The target is a bacterial DUF3862 domain-containing protein.

Target sequence: MKKLLTAAALLTLVGCSKVSLENYNKLEVGMDKAEVENILGSADNCEEKTLHTNCIWGSEDKHIKVTLLSDKVTLYSKKGLN

Starting antibody Fv, with VH and VL each numbered sequentially: VH: QVQLQESGPGLVKPSETLSLTCTVSGFSFNFDISHWVRQAPGKGLEWLGVIPSPGYTFYNTPFTSRLTISVDTSKNQFSLKLSSVTAADTAVYYCARRRKSSLEHWGQGTLVTVSS VL: EIVLTQSPDFQSVTPKEKVTITCRASQSSDDNYHWYQQKPDQSPKLLIKHADELASGIPSRFSGSGSGTDFTLTINSLEAEDAATYYCQQMNIFSVTFGQGTKLEIK

Co-folded model of the target and the binder:
């Protein structure tokens, strides 16, 4: 039972990561959220602010962050990518 | 090919308004962001403001009462107006383009001297 | 208010030596730190983007590193053409901050 759950978890980790330097390099200012999600998949979290939205893909130590103003990418950053 | 060119009067009198234009080519108003930066002679770079999207303008805090930045997409132009100038506003003024996270393309700059 | 402090303000350097310039930010901003080179009477030129990526056309003797609030520009074998002023820059959502600059001269 533990072995089957472990295997499923490992397959999930290997098959799902789009948080990569290659995909980060495809980002541009002016993209809308749908275009970003076509590259990175669904954001893990988005926080709505008064004028902008901050979205994150990945973990605190390995991530891509995107800031959107009026649904357009205005700033983005990375951490821990290779 | 993106190009930016600053233009305007080289000499402005104290207390008047400094007015500059940045003419762009190869610039996408949907995907490019324009910034204004200046540099006093012998000094460092000083950021002035940005238009990150149509209808949104943000200024460096010391300039919020004197600075107006605008865009005219039909003329491929960004404009800067700085009111109530003093000798401290003498600088080379640059416009710069961002499409990624950095200022990738800069104009040649234009020197504006504030003198009686 | 974010402040970027560069060190040193000025350095006189012998050709082929290694040069290190540091930039300390008062607040962290991931990898939104960039380095620019400015030669006399010229516009700034992008050298390093995102803390450690060489910009297009920049020689490999230039490198960048750092994370959090402390960032470094390195020139591994200084050439005479590298005499210039170097600026670090932090890009934020609605603002830009430059360091005060580091002037390099060749001995």
């Amino acid at each position: 039972m533990k072995k089957l759950l472990t295997a499923a978890a490992l397959l999930t980790l290997v098959g799902c990561s789009k948080v990569s330097l290659e995909n980060y390099n495809k980002l541009e200012v002016g993209m809308d959220k749908a275009e970003v999600e076509n590259i990175l998949g669904s954001a893990d979290n988005c926080e709505e602010k008064t004028l902008h939205t901050n979205c994150i893909w990945g973990s605190e130590d390995k991530h891509i962050k995107v800031t959107l103003l009026s649904d357009k990418v205005t700033l983005y950053s990375k951490k821990g990518l290779n | 090919q993106v190009q930016l060119q600053e233009s305007g009067p080289g000499l402005v009198k104290p207390s008047e308004t400094l007015s500059l234009t940045c003419t762009v080519s190869g610039f996408s108003f949907n995907f490019d962001i324009s910034h204004w930066v200046r540099q006093a002679p012998g000094k460092g770079l000083e950021w002035l403001g940005v238009i990150p999207s149509p209808g949104y303008t943000f200024y460096n805090t010391p300039f919020t009462s004197r600075l107006t930045i605008s865009v005219d997409t039909s003329k491929n132009q960004f404009s800067l107006k700085l009111s109530s100038v003093t000798a401290a506003d003498t600088a080379v003024y640059y416009c710069a383009r961002r499409r990624k996270s950095s200022l990738e393309h800069w104009g040649q700059g234009t020197l504006v001297t504030v003198s009686s | 208010e974010i402040v970027l402090t560069q060190s040193p303000d000025f350095q006189s350097v012998t050709p082929k030596e290694k040069v290190t310039i540091t930039c300390r930010a008062s607040q962290s901003s991931d990898d939104n730190y960039h380095w620019y080179q400015q030669k006399p009477d010229q516009s700034p030129k992008l050298l390093i983007k995102h803390a450690d990526e060489l910009a297009s056309g920049i020689p490999s003797r230039f490198s960048g590193s750092g994370s959090g609030t402390d960032f470094t520009l390195t020139i591994n074998s200084l050439e005479a053409e590298d005499a210039a002023t170097y600026y670090c820059q932090q890009m934020n959502i609605f603002s830009v901050t430059f360091g005060q600059g580091t002037k390099l001269e060749i001995k």

All structures and binding effects described here are computed, not measured.

What happens with lysine in place of VH Arg99, tryptophan in place of VL Asp31 and phenylalanine in place of VL Ile93?

Prediction: Predicted affinity falls sharply against the starting design, which remains the template, the best design so far. In the template, VL Asp31 forms a salt bridge with target Lys78, VL Ile93 rests against target His52, and VH Arg99 has no steady partner. The variant cannot be placed confidently, but losing the charge pair plausibly contributes.

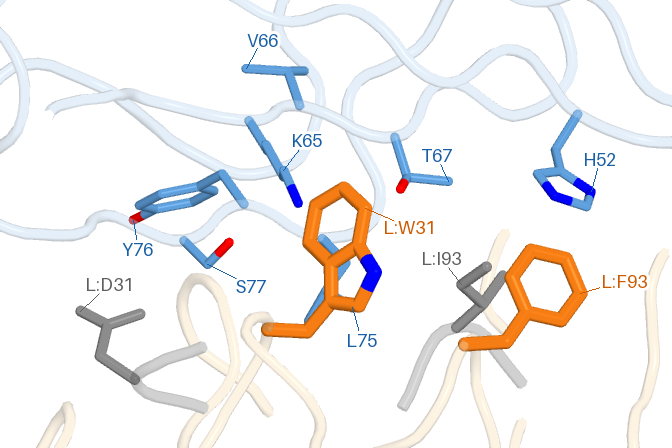
VL Trp31 and Phe93 are overlaid on the template's pose near target His52 and Ser77, with old side chains gray, new ones orange and target residues blue. Throughout, dashed lines are the polar contacts of just the one model drawn; the text goes by what most predictions agree on, which may be fewer bonds.

What about tryptophan in place of VH Ser101 and tyrosine in place of VL Asn32?

Prediction: This variant is predicted to bind far worse. VH Ser101 makes no lasting contact, and VL Asn32 only grazes target Leu75, Tyr76 and Ser77. Large rings may lack room here, though no reliable pose shows this.

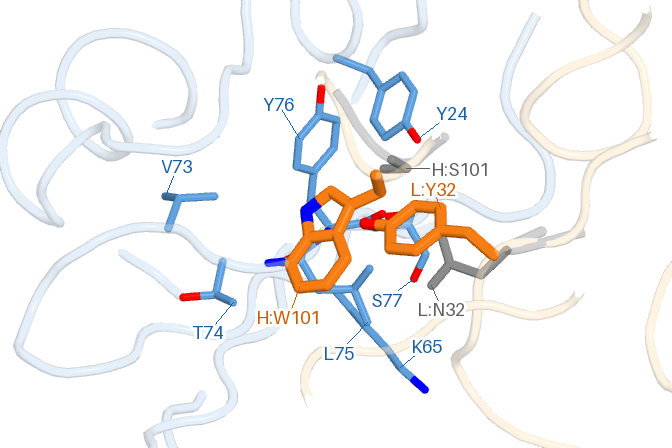
VH Trp101 and VL Tyr32 are overlaid on the template's pose near target Leu75 and Tyr76.

How do valine in place of VH Phe31, phenylalanine in place of VH Lys100 and valine in place of VL Met91 fare?

Prediction: They are expected to reduce affinity. The original residues respectively brush target Val29, lie against Tyr76 and meet Leu75. Short valines may not reach as far, but the new arrangement is uncertain.

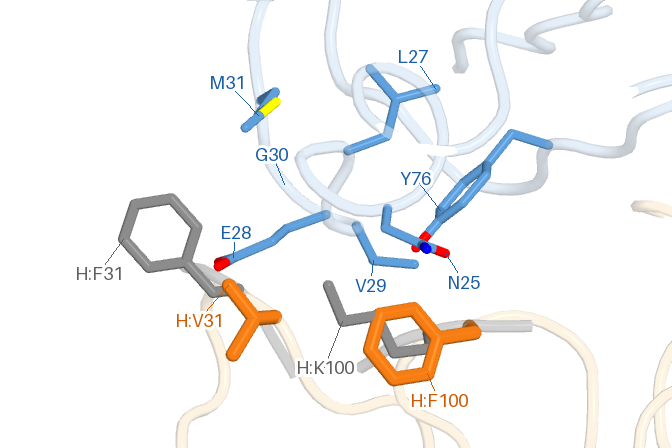
VH Phe100 and Val31 appear with target Val29 and Tyr76.

What follows from tryptophan in place of VH Phe31, tyrosine in place of VH Arg99 and tryptophan in place of VL Phe94?

Prediction: These mutations are predicted to weaken binding. VL Phe94 nestles against target His52 and Leu69, where a larger ring might fit poorly. Without a dependable pose, the two VH mutations remain equally possible causes.

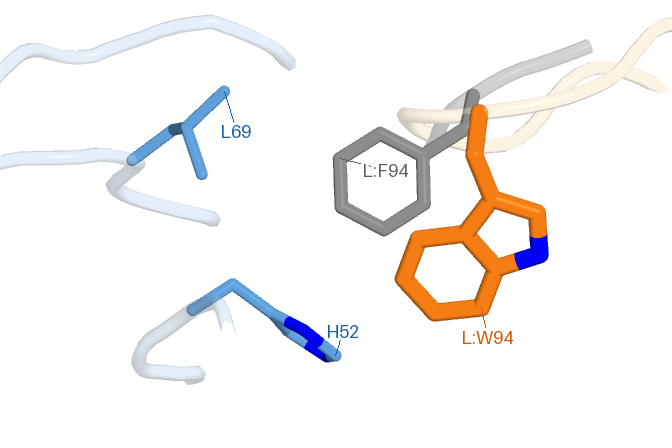
VL Trp94 appears with target His52 and Leu69.

What about tryptophan in place of VH Pro52, arginine in place of VH Lys100 and tyrosine in place of VL Asn92?

Prediction: Predicted affinity rises sharply, and this variant becomes the template. In CDR-H2, proline meets only target Leu69, whereas tryptophan spans Val29, Leu69 and Thr74. In CDR-H3, arginine keeps lysine's packing against target Tyr76 and adds a hydrogen bond. VL Tyr92 just brushes target Leu75, and VH Phe31 gains contact with target Lys72. Broader nonpolar burial and the added bond may both help.

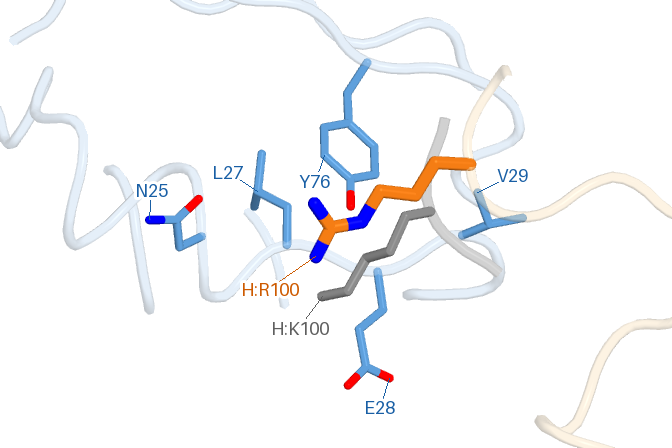
VH Arg100 appears with target Val29 and Tyr76.

What comes of isoleucine in place of VH Tyr56, tryptophan in place of VH Ser101 and isoleucine in place of VL Met91?

Prediction: The combination is expected to reduce affinity greatly. In the template, VH Tyr56 touches target Leu69 and hydrogen-bonds to Ser70, while VL Met91 meets target Leu75. No trustworthy pose emerges, again with tryptophan at VH 101, hinting that this position has little room.

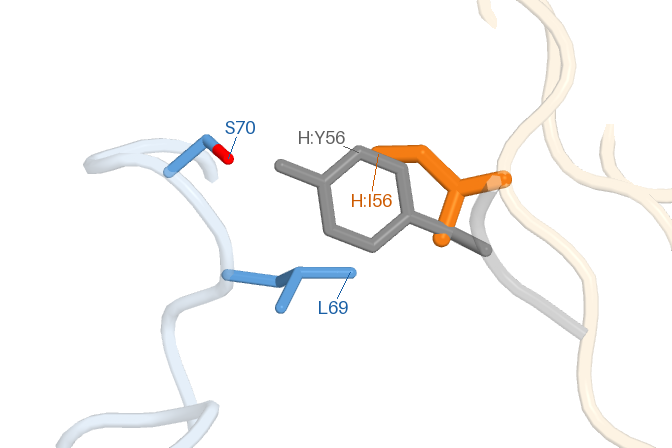
VH Ile56 appears with target Leu69 and Ser70.

How do lysine in place of VH Arg100 and tyrosine in place of VL Asp30 fare?

Prediction: The pair is predicted to weaken binding substantially. Lysine loses the hydrogen bond to target Tyr76. Tyrosine trades aspartate's hydrogen bonds with target His63 and Ser77 for one with Lys65, and neighbouring VL Asp31 loses its bond to target Tyr24. The thinner polar network is a plausible cause.

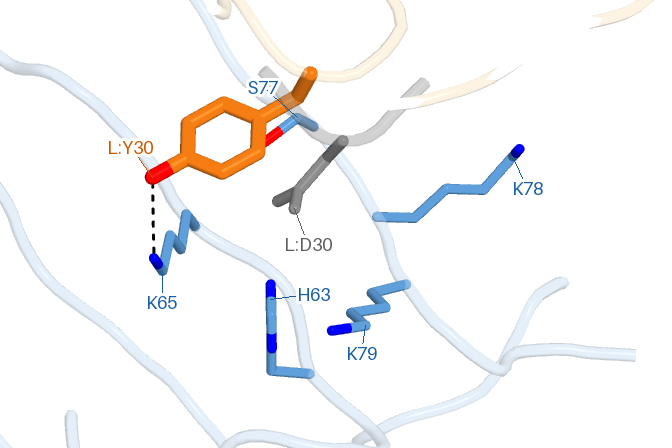
VL Tyr30 appears with target His63, Lys65 and Ser77.

What happens in VL with asparagine in place of Ser29, glutamate in place of Asp31 and arginine in place of Phe94?

Prediction: Predicted affinity falls steeply. Glutamate preserves the salt bridge to target Lys78, and asparagine gives up only a glancing touch on target Ser77. Arginine, however, leaves phenylalanine's patch of target His52, Leu69 and Thr74 for Leu51, suggesting that this patch prefers a nonpolar ring. VL Asp30 also loses some packing.

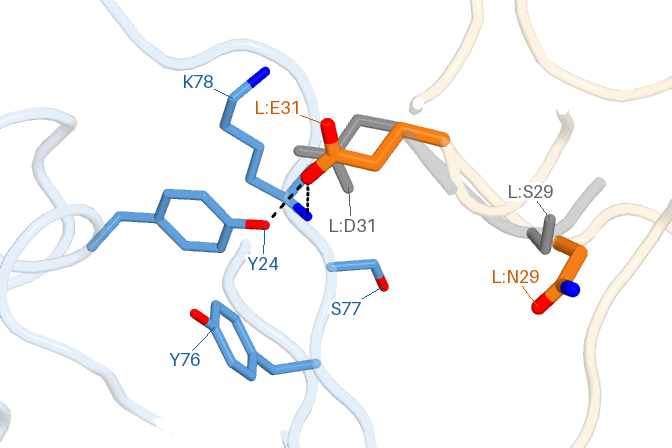
VL Glu31 and Asn29 appear with target Tyr24, Ser77 and Lys78.

What about lysine in place of VL Asp31 and aspartate in place of VL Asn32?

Prediction: The variant is predicted to bind much worse. The template pairs VL Asp31 with target Lys78 and bonds VL Asn32 to the backbone of target Tyr76. Lysine facing lysine could be repulsive, although the new geometry is unresolved.

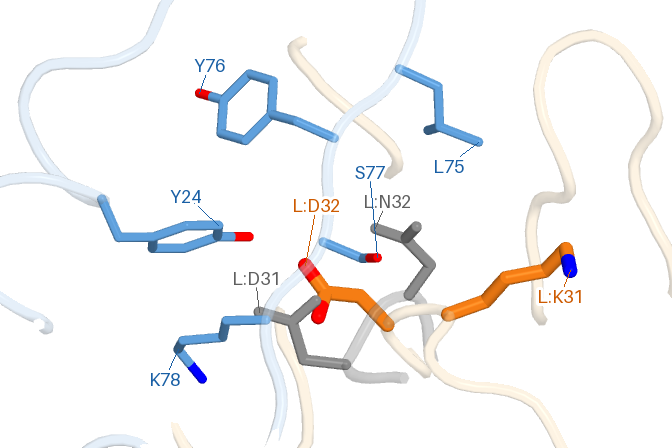
VL Lys31 and Asp32 are overlaid on the template's pose near target Tyr76 and Lys78.

What follows from lysine in place of VH Trp52 and tyrosine in place of VL Phe94?

Prediction: Together they are expected to reduce affinity markedly. Lysine retains only target Leu69 from tryptophan's footprint. Tyrosine gains a hydrogen bond to target Thr74 but leaves His52. Contacts with target Ser70, Lys72 and Leu75 also disappear, so the added bonding apparently cannot offset a looser fit.

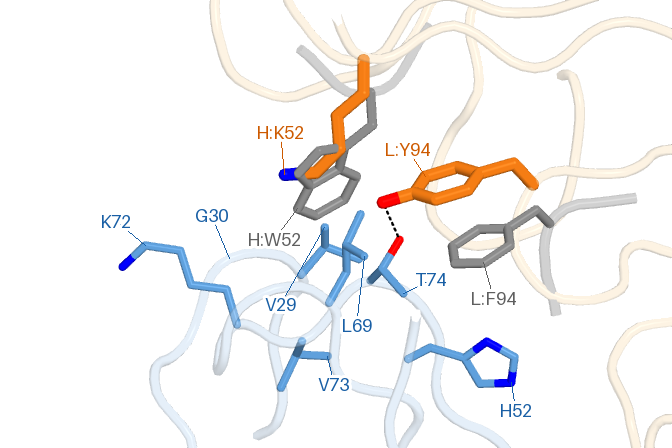
VL Tyr94 and VH Lys52 appear with target His52, Leu69 and Thr74.

How do histidine in place of VH Tyr56, histidine in place of VH Arg98 and phenylalanine in place of VL Asp30 fare?

Prediction: Predicted affinity falls a long way. VH His56 keeps tyrosine's contacts, while VH His98 holds the backbone of target Thr74 but loses arginine's bond to its side chain. Phenylalanine lies against target Asn54, Ile56 and Lys65, abandoning the bonds to His63 and Ser77. New contacts elsewhere seem not to compensate.

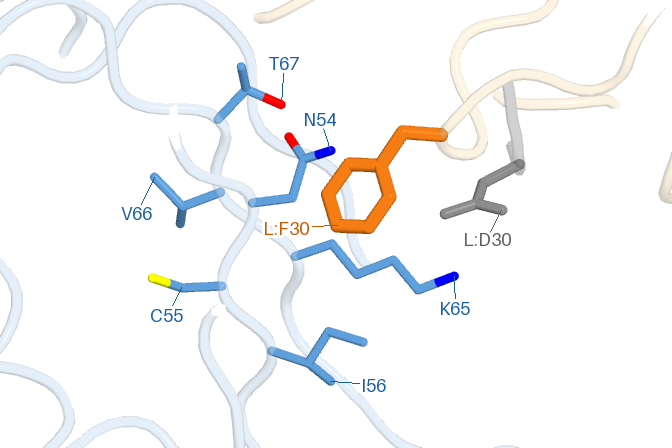
VL Phe30 appears near target Asn54, Ile56 and Lys65, with the template overlaid on the new pose.

What comes of threonine in place of VH Phe31 and tryptophan in place of VL Asp31?

Prediction: These mutations are predicted to weaken binding greatly. They remove a ring lying against target Gly30 and Lys72 and the charge paired with target Lys78. Either loss could matter, and the variant's placement is too uncertain to say more.

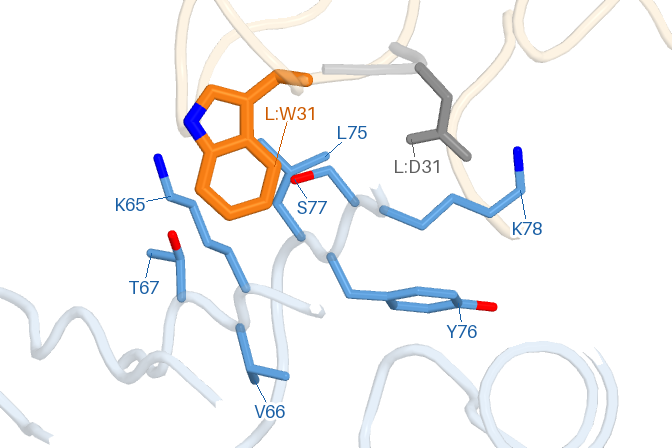
VL Trp31 is overlaid on the template's pose near target Ser77 and Lys78.

What happens in VL with tryptophan in place of Asn32, valine in place of Tyr92 and histidine in place of Ile93?

Prediction: This variant is predicted to bind far worse. The old residues respectively bond to the backbone of target Tyr76, skim Leu75 and rest on His52. No clear pose results, as before with a ring at VL 32, so crowding there is one possibility.

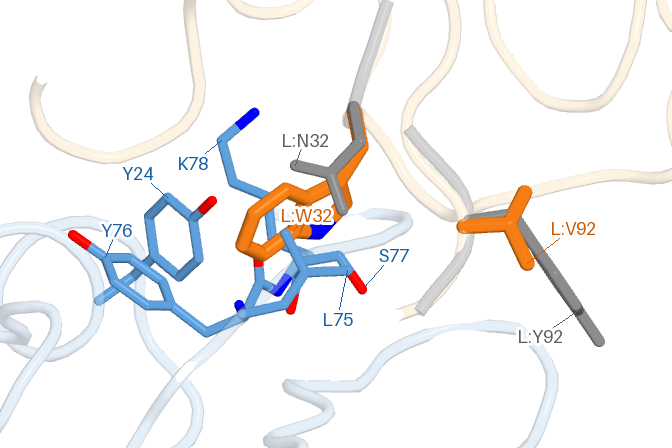
VL Trp32 and Val92 are overlaid on the template's pose near target Leu75 and Tyr76.

What happens in VH with serine in place of Phe31, isoleucine in place of Tyr56 and lysine in place of Arg100?

Prediction: Predicted affinity is about unchanged, and the template stays. Packing against target Gly30 and Lys72 disappears, as do hydrogen bonds to target Ser70 and Tyr76, while VH Ile33 picks up target Val29. The contacts do not readily explain this tolerance. It suggests that the earlier setbacks involving VH Ile56 or Lys100 owe more to their accompanying mutations.

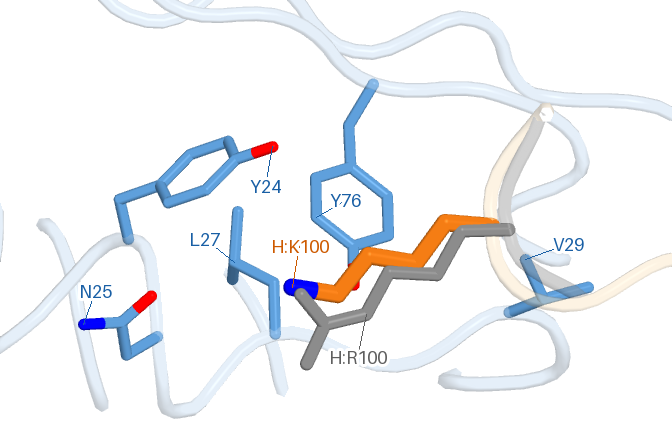
VH Lys100 appears with target Tyr24, Val29 and Tyr76.

What about asparagine in place of VH Tyr56 and tyrosines in place of VL Asp30 and Asp31?

Prediction: The set is expected to reduce affinity severely. Both CDR-L1 carboxylates, which engage target His63, Ser77 and Lys78, are gone. Neutral rings probably suit this lysine-rich region less well, though their contacts cannot be modelled reliably.

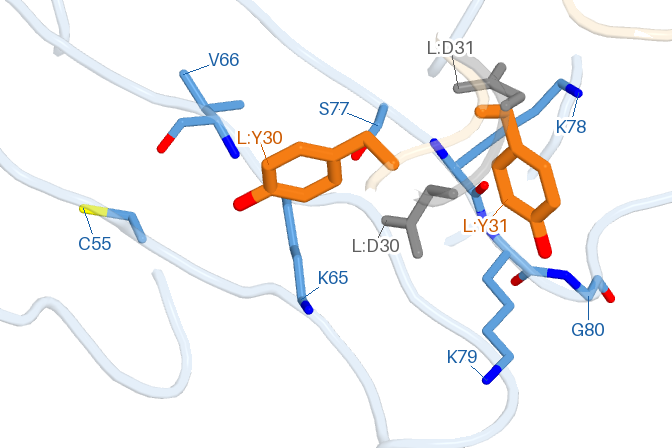
VL Tyr30 and Tyr31 are overlaid on the template's pose near target Lys65, Ser77 and Lys78.

How do tyrosine in place of VH Trp52 and tyrosine in place of VL Met91 fare?

Prediction: The variant is predicted to bind better and becomes the template. VH Tyr52 keeps target Leu69 but gives up Val29 and Thr74, and VL Phe94 also leaves target Thr74. VL Tyr91 meets target Leu75, as methionine does. The contacts do not explain the gain, though the rings may fit these leucines more snugly.

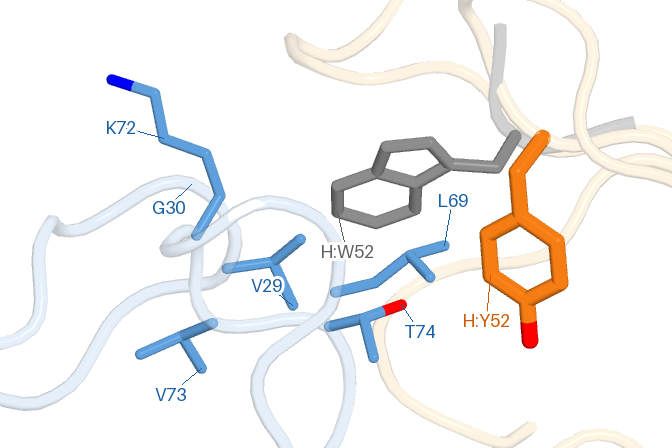
VH Tyr52 appears with target Val29, Leu69 and Thr74.

What follows from tyrosine in place of VH Phe58 and glutamate in place of VL Asp30?

Prediction: Predicted affinity falls. Tyrosine loses phenylalanine's contact with target Leu51. Glutamate keeps the bonds to target His63 and Ser77 and adds a salt bridge to Lys65, but VL Asp31 loses its bond to the backbone of target Lys78. Either the added hydroxyl or the longer acid may disturb the fit.

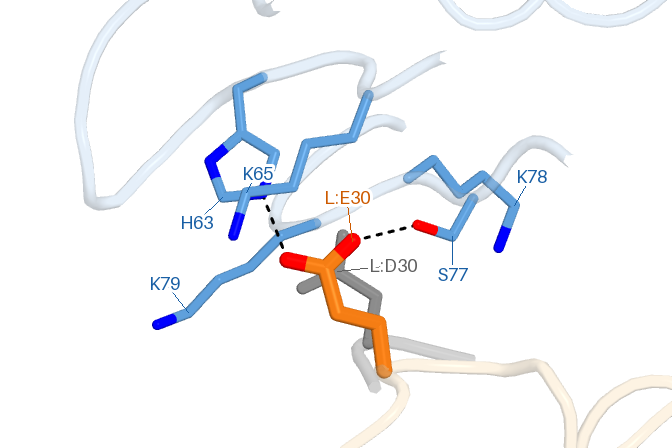
VL Glu30 appears with target His63, Lys65 and Ser77.

What comes of leucine in place of VH Tyr56, tyrosine in place of VH Phe58 and aspartate in place of VL Ile93?

Prediction: They are predicted to weaken binding. Leucine touches target Leu51 and Leu69 but cannot hydrogen-bond to Ser70. Tyrosine again leaves target Leu51, and aspartate loses isoleucine's contact with target His52. This target loop seems to prefer nonpolar partners.

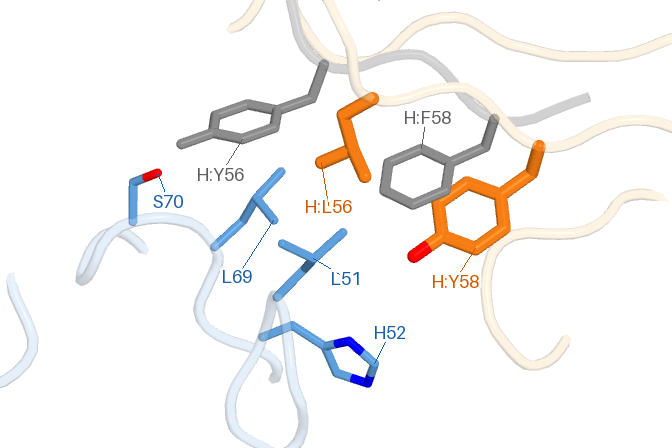
VH Leu56 and Tyr58 appear with target Leu51, His52, Leu69 and Ser70.

Which design is best overall?

The one carrying VH Tyr52 and Arg100 with VL Tyr91 and Tyr92, which is predicted to bind far better than the start and has a confidently modelled interface.

Its sequence: VH: QVQLQESGPGLVKPSETLSLTCTVSGFSFNFDISHWVRQAPGKGLEWLGVIYSPGYTFYNTPFTSRLTISVDTSKNQFSLKLSSVTAADTAVYYCARRRRSSLEHWGQGTLVTVSS VL: EIVLTQSPDFQSVTPKEKVTITCRASQSSDDNYHWYQQKPDQSPKLLIKHADELASGIPSRFSGSGSGTDFTLTINSLEAEDAATYYCQQYYIFSVTFGQGTKLEIK

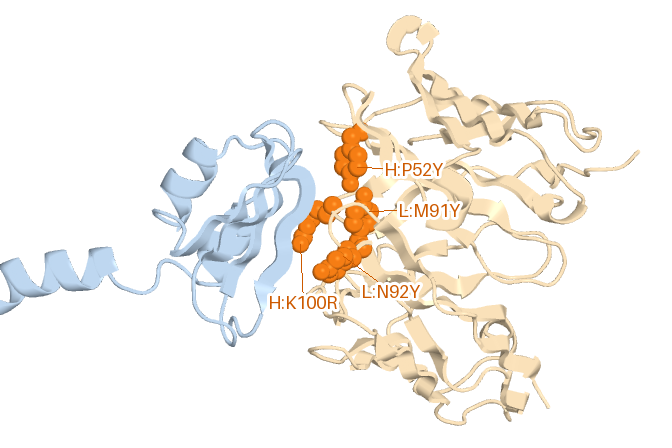
The whole complex shows the target in pale blue and the binder in pale orange, with side chains that differ from the start as orange spheres.

What does this target want from a binder?

Since every variant combines mutations, individual preferences are inferences. The predictions favor short polar side chains in CDR-L1: VL Asp30 at target His63 and Ser77, VL Asp31 at target Lys78, and VL Asn32 at the backbone of target Tyr76. They also favor aromatic or nonpolar packing: VH Tyr52 and VL Phe94 on target Leu69, VL Tyr91 on target Leu75, VH Phe58 on target Leu51, and VL Ile93 on target His52. Arginines supply hydrogen bonds, from VH Arg98 to target Thr74 and from VH Arg100 to target Tyr24 and Tyr76, although VH positions 31, 56 and 100 tolerate some change.

The predictions argue against large rings at VL 30 to 32 or VH 101, charge reversal at VL 31, a hydroxyl at VH 58, and charged side chains at VH 52, VL 93 or VL 94.